The target is a glutaredoxin family protein from Fundidesulfovibrio: MSKSVKVYALSTCIHCKHCKEYLDQRGQEYDCVYVDRLAGEERNQVLSEIRKVNPGLSFPTVLVDSTVIIGFNKEELDKALEA

The starting binder is an antibody Fv: VH: EVQLVESGGGLVQPGGSLRLSCAASGFTLRDYQIHWVRQAPGKGLEWVASIILLFDLTYYADSVKGRFTISADTSKNTAYLQMNSLRAEDTAVYYCARTDLYSSENYGFYWGQGTLVTVSS VL: DIQMTQSPSSLSASVGDRVTITCRASQSFSYLFAWYQQKPGKAPKLLIYSASTLQSGVPSRFSGSRSGTDFTLTISSLQPEDFATYYCQQLWFGEVTFGQGTKVEIK

In silico complex, binder last:
Amino acid sequence: MSKSVKVYALSTCIHCKHCKEYLDQRGQEYDCVYVDRLAGEERNQVLSEIRKVNPGLSFPTVLVDSTVIIGFNKEELDKALEA
Amino acid sequence: EVQLVESGGGLVQPGGSLRLSCAASGFTLRDYQIHWVRQAPGKGLEWVASIILLFDLTYYADSVKGRFTISADTSKNTAYLQMNSLRAEDTAVYYCARTDLYSSENYGFYWGQGTLVTVSS
Amino acid sequence: DIQMTQSPSSLSASVGDRVTITCRASQSFSYLFAWYQQKPGKAPKLLIYSASTLQSGVPSRFSGSRSGTDFTLTISSLQPEDFATYYCQQLWFGEVTFGQGTKVEIK
């Protein structure tokens, strides 16, 4: 069973870029949402989603199924992807 | 070098207005959360307002809602606190502070040195 | 939303004493929790971030921990320069809560 992976990112964030590169290198499929490219109600809805799992509002915020990983944390990503 | 320099404090009468500035250098204001925190003489720290410019989000303490407005001018790399309908209890040192918007896992405040506001007849 | 109760409000101690300050948070994320030291006429100084991580340049006699809803700042052996006021803090999506402060005075 493949993992559901979602990355909340900023288009200007170097840690977000490194996170995506690592997922690509690993061959992991993921959805990436560039929050800074959103506007209006869509952005407000996405920010509301992020608030529920990362009230610090930092980027990247990564969801692997129901597991929340704050920042680019290779060790936590590996654990969540392999669980 | 990273600096936050507050200015615009002074003596003002009750019901008056004052605008504080927080000039940032060594970093881009837009990439951070910016906070105003005040401290009345002999009292503790009280959060006042915050802004996240990237998302046009502002937050206010209940004690200042409707009277104070936080804003910023990215071309001047400066945040502002507009204070209207000032009261004696607004007398305090006002600090500007920042928190990193990108994940550094250090969400601690980097503080300016403060500016004194005195509201008195 | 987040309510924080810091205790004690003040304490008297001697150089060399172990000092413990507690902050109880109604909701908590350790990574958003910090401790600050403030001396009269100065801006607050960050001591501990993420509940237990020591800020660079802060002496190792300072430590932070969490047990359930209680966050604790400990000074293992109080020094003359540690007489100050200490604040806990939590950040929550742009909103900030500080504890009421603990004044540490010389006995």

The site centers on the target's Asn54–Phe59 loop, flanked by hydrophobic Leu10, Val35, Leu47 and Ile70 and positively charged Arg43 and Arg51. Binder residues are marked VH or VL and numbered sequentially along each chain; unmarked residues belong to the target. Every structure and outcome here is a computational prediction, not a measurement. Each trial is compared with the template, the best design so far.

The first trial puts proline in place of VH Leu101 and phenylalanine in place of VL Tyr31, and is predicted to be damaging. Proline only grazes Leu57, against which leucine rested. Phenylalanine, lacking the hydroxyl, loses the hydrogen bond to Asn54, and the Ile70 contact goes too. Either change could be responsible.

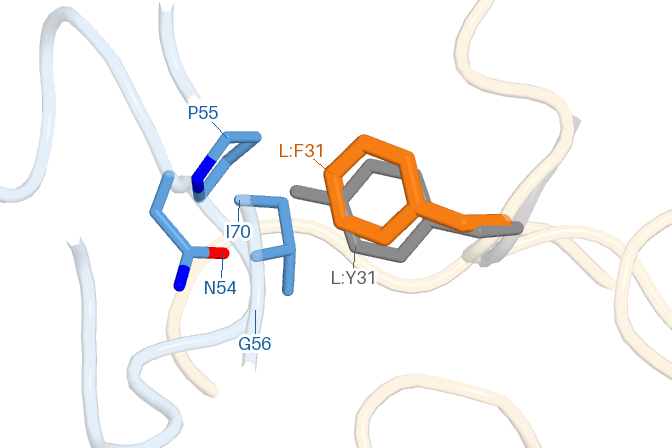
Phenylalanine in place of VL Tyr31 near Asn54 and Ile70, with the old side chain gray, the new one orange and target residues blue. Throughout, dashed lines are the polar contacts of just the one model drawn; a bond that most other predictions lack is treated as absent in the text.

Serine in place of VH Tyr102, with threonine in place of VL Leu32, is predicted to be advantageous. Serine keeps the Cys13 contact but gives up Leu10 and a hydrogen bond to Thr12. Threonine withdraws from Pro55, while VL Leu91 meets Gly56. Smaller side chains may let the loops settle better, though the contacts alone do not explain the gain. This becomes the template.

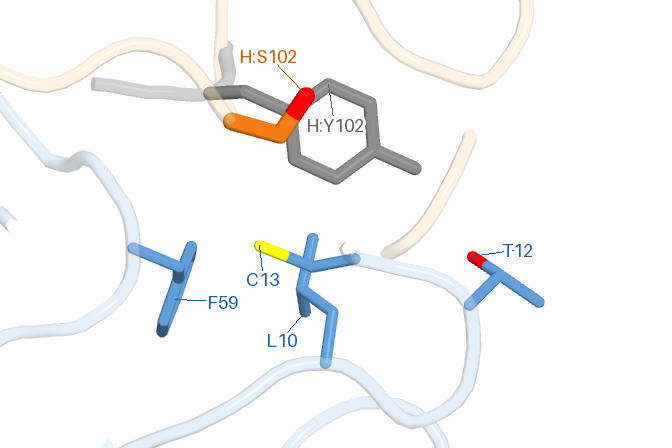
Serine in place of VH Tyr102, beside Leu10, Thr12 and Cys13.

Glutamate in place of both VH Leu54 and VL Phe93 is predicted to be severely damaging, and no reliable complex emerges. The leucine lay against Leu10 and Asp36, and the phenylalanine against Leu47, Ile50, Arg51, Pro55 and Leu57. Burying charge on these largely hydrophobic surfaces is probably costly, and Asp36 may repel a carboxylate.

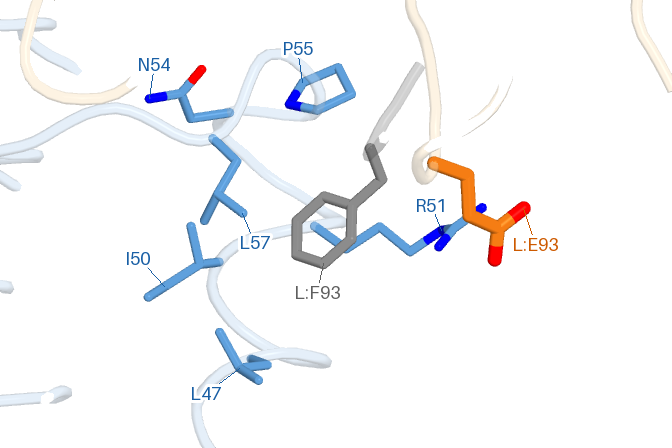
Glutamate in place of VL Phe93, overlaid on the earlier pose near Leu47, Arg51 and Leu57.

Isoleucine in place of VH Leu54 and asparagine in place of VH Ser104 are predicted to be tolerated. Isoleucine, equally large and hydrophobic, retains Leu10 and Asp36, although a backbone hydrogen bond to Arg43 disappears. Asparagine adds His15 to the existing Gly71 contact. With no clear gain, the template stays.

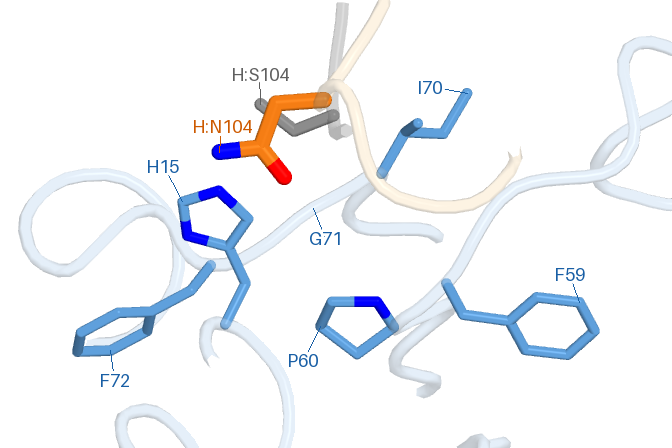
Asparagine in place of VH Ser104, near His15 and Gly71.

The next trial, with serine in place of VH Asp100 and glycine in place of VH Ser104, is predicted to be advantageous. Aspartate only brushed Ser58, and its replacement has no lasting contact. Glycine gives up Gly71 and just skims His15. The benefit may lie in the shape of the third VH loop, since these contacts do not account for it. Both changes are carried forward.

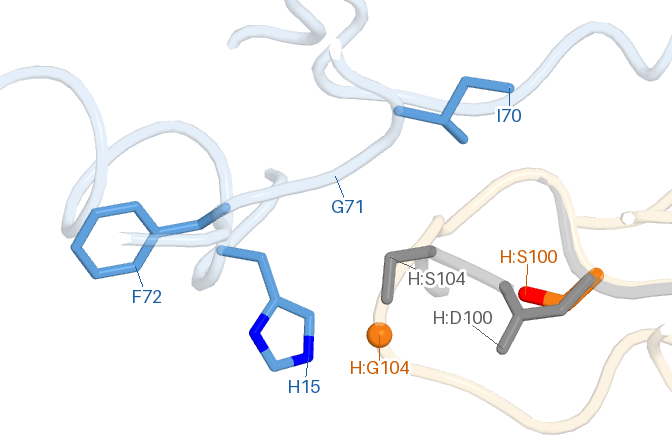
Glycine in place of VH Ser104 and serine in place of VH Asp100, with His15 and Gly71.

Three changes come together: tyrosine in place of VH Ser103, proline in place of VH Glu105 and asparagine in place of VL Leu91. The set is predicted to be advantageous. Tyrosine sacrifices serine's hydrogen bonds to Ser58 and Pro60, but keeps the backbone pairing with Phe59 and covers Gly71 as well as Ile70. VH Leu101 gains Leu10, while the proline and asparagine hardly reach the target. Broader nonpolar coverage and a stiffer loop are plausible contributors, and all three changes join the template.

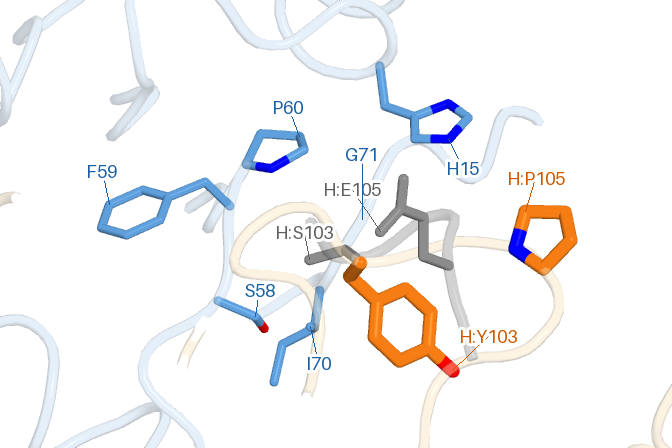
Tyrosine in place of VH Ser103 and proline in place of VH Glu105, near His15, Phe59, Ile70 and Gly71.

With isoleucine in place of VL Tyr31 and tyrosine in place of VL Phe93, the result is predicted to be strongly damaging. Isoleucine still meets Ile70. The new tyrosine keeps Leu57 and the backbone bond to Pro55, but rests against Arg51 without the former backbone hydrogen bond. Such modest shifts leave the size of the loss unexplained.

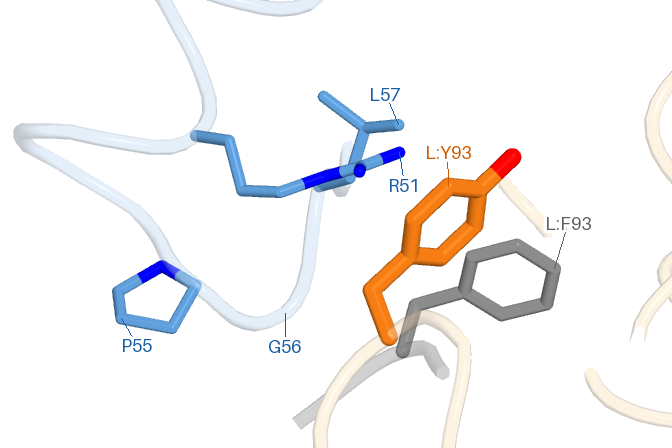
Tyrosine in place of VL Phe93, beside Arg51, Pro55 and Leu57.

Valine in place of VH Phe55, asparagine in place of VH Tyr59 and tryptophan in place of VL Tyr31 are together predicted to be damaging. Phenylalanine spanned Leu10, Val35, Leu47 and Phe59, of which valine reaches only Leu47. Asparagine loses tyrosine's hydrogen bond and packing with Arg51. Tryptophan keeps Ile70 and adds a hydrogen bond to Asn54, apparently too little to compensate.

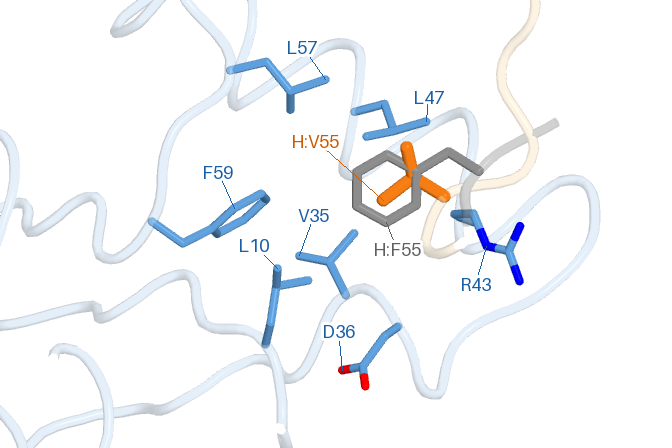
Valine in place of VH Phe55, among Leu10, Val35, Leu47 and Phe59.

A trial of threonine in place of VH Leu54 and methionine in place of VH Phe55 is predicted to be severely damaging, leaving the binder without a dependable placement. The original pair covered the hydrophobic patch around Leu10. Threonine is smaller and more polar, and flexible methionine may be a poor substitute for a flat ring.

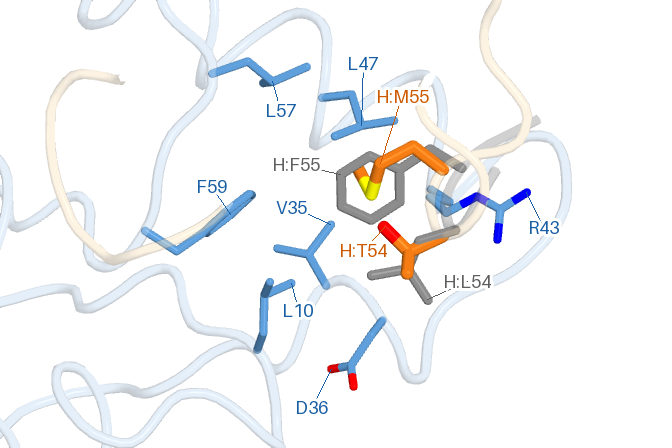
Methionine in place of VH Phe55 and threonine in place of VH Leu54, overlaid on the earlier pose near Leu10 and Leu47.

Asparagine in place of VH Gln33, paired with serine in place of VL Phe93, is predicted to be highly damaging. One methylene shorter, asparagine no longer hydrogen-bonds to the Gly56 backbone. Serine preserves the backbone bond to Pro55 but leaves Leu57, and the salt bridge from VH Asp56 to Arg43 also goes. Lost reach and lost hydrophobic cover may both matter.

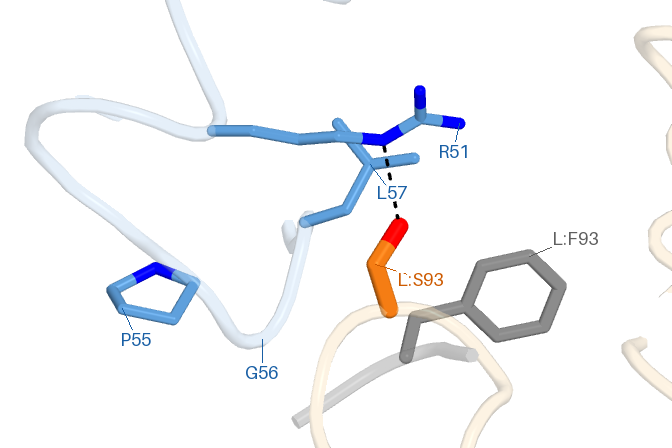
Serine in place of VL Phe93, with Arg51, Pro55 and Leu57.

Lysine in place of VH Asp31, asparagine in place of VH Asp56 and valine in place of VL Phe93 are predicted to be tolerated. VH position 31 goes from brushing Thr12 to no stable contact. Asparagine forfeits the Arg43 salt bridge, which thus seems dispensable here. Valine keeps both backbone hydrogen bonds and meets Arg51, Gly56 and Leu57, suggesting that a smaller nonpolar side chain can serve. The template is unchanged.

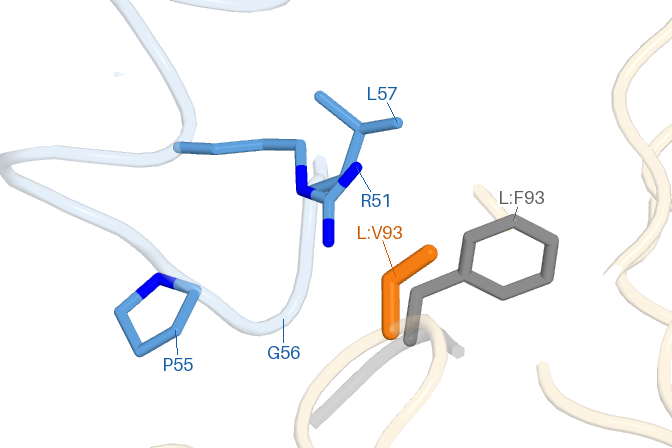
Valine in place of VL Phe93, against Arg51, Gly56 and Leu57.

Another trial introduces arginine in place of VH Tyr59, lysine in place of VH Tyr103 and serine in place of VL Tyr31. It is predicted to be very damaging. Arginine brings positive charge close to Arg51, probably turning a hydrogen-bonding partner into a repulsive one. Lysine trades Phe59, Ile70 and Gly71 for His15, and serine scarcely reaches Ile70.

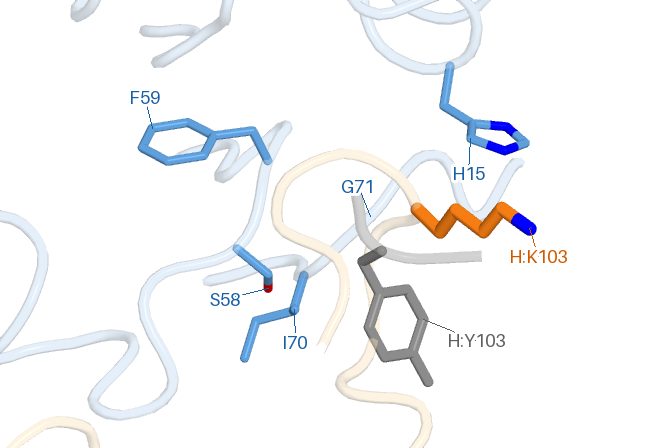
Lysine in place of VH Tyr103, near His15, Phe59 and Ile70.

Asparagine in place of VH Asp31 with arginine in place of VH Leu101 is predicted to be strongly damaging. Neither holds a contact, whereas leucine met Leu10 and paired its backbone with Phe59. VH Tyr103 moves from Ile70 and Gly71 to Leu10. Since VH Asp31 was replaced in a tolerated trial, the long, charged arginine is the likelier cause.

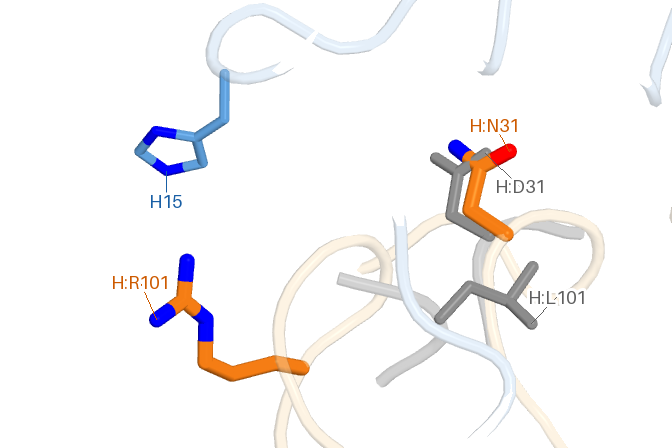
Arginine in place of VH Leu101 and asparagine in place of VH Asp31 near His15, with the old binder overlaid on the new pose.

The combination of valine in place of VH Leu101 and leucine in place of VH Tyr103 is predicted to be severely damaging. Valine loses Leu10 and Phe59. The new leucine keeps its backbone bond to Phe59 but swaps Ile70 and Gly71 for Leu10, and VH Tyr107 leaves Ser58. Hydrophobicity alone seems insufficient; this loop probably needs particular shapes.

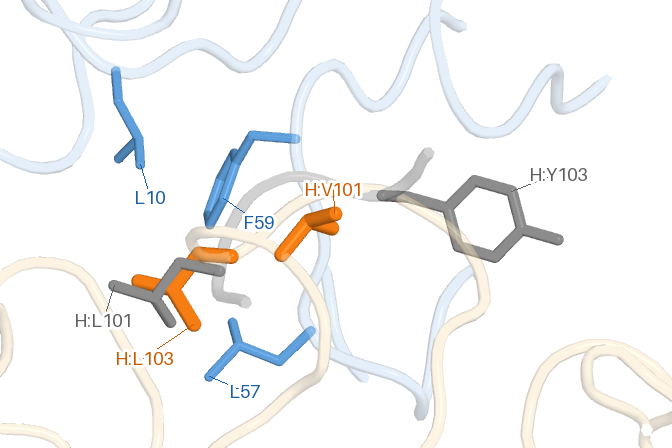
Leucine in place of VH Tyr103 and valine in place of VH Leu101 near Leu10 and Phe59, with the old binder overlaid on the new pose.

Placing asparagine in place of both VH Ser102 and VL Tyr31 is predicted to be highly damaging. The VH asparagine presses on Cys13, which serine only skimmed in the template, and the VL asparagine retains Ile70. Nearby, VH Leu101 loses Leu10, and VH Tyr103 loses Ile70 and its bond to Phe59. Extra bulk at VH position 102 may displace the loop.

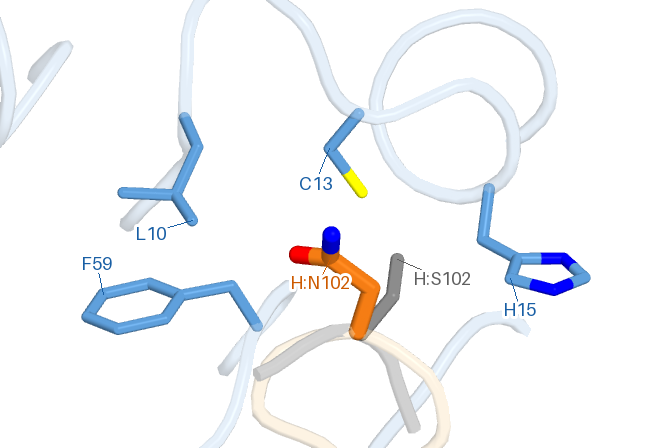
Asparagine in place of VH Ser102, beside Cys13, His15 and Phe59.

Glutamine in place of VH Phe55 and asparagine in place of VH Tyr103 are predicted to be severely damaging, and no trustworthy arrangement is found. One ring covered the patch around Val35 and Leu47, the other Ile70 and Gly71. Polar amides are likely poor replacements on both surfaces.

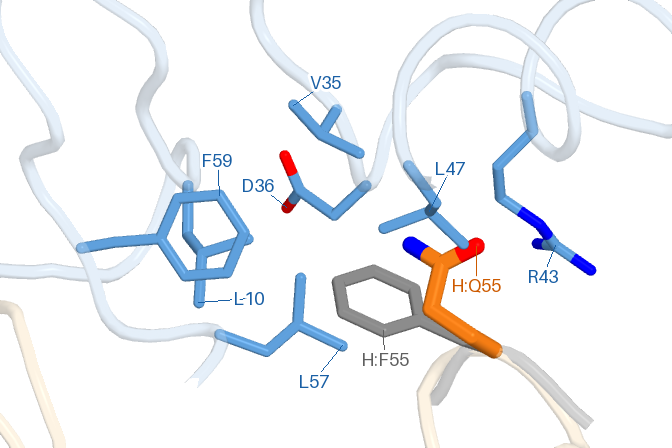
Glutamine in place of VH Phe55, overlaid on the earlier pose near Val35, Leu47 and Phe59.

The best design is the template from the sixth trial, predicted to be far better than the start, with a confidently modelled interface. It carries VH Ser100, Ser102, Tyr103, Gly104 and Pro105, and VL Thr32 and Asn91: VH: EVQLVESGGGLVQPGGSLRLSCAASGFTLRDYQIHWVRQAPGKGLEWVASIILLFDLTYYADSVKGRFTISADTSKNTAYLQMNSLRAEDTAVYYCARTSLSYGPNYGFYWGQGTLVTVSS VL: DIQMTQSPSSLSASVGDRVTITCRASQSFSYTFAWYQQKPGKAPKLLIYSASTLQSGVPSRFSGSRSGTDFTLTISSLQPEDFATYYCQQNWFGEVTFGQGTKVEIK

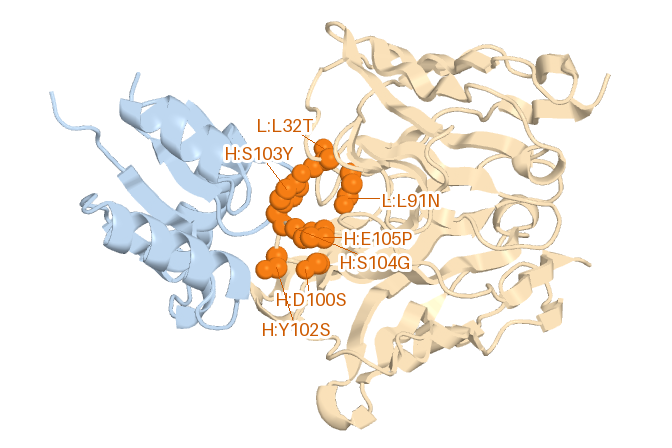
The final complex, with the target pale blue, the binder pale orange and side chains that differ from the start as orange spheres.

Because changes always came in groups, each position's preference is an inference. The predictions favor hydrophobic cover around Leu10, with leucine or isoleucine at VH 54, phenylalanine at VH 55 and leucine at VH 101. They favor tyrosines at VH 103 and VL 31 against Ile70, tyrosine at VH 59 against Arg51, and phenylalanine or valine at VL 93 beside Leu57. Hydrogen bonds to the target's backbone run through the interface, from VL 93 to Pro55, VH Gln33 to Gly56, and VH 101 and 103 to Phe59.

Small residues suit VH 100, 102 and 104, and the Arg43 salt bridge appears optional. The predictions argue against charged or polar replacements on the hydrophobic patches, positive charge beside Arg51, and shrinking the side chains at VH 55, 101 and 103.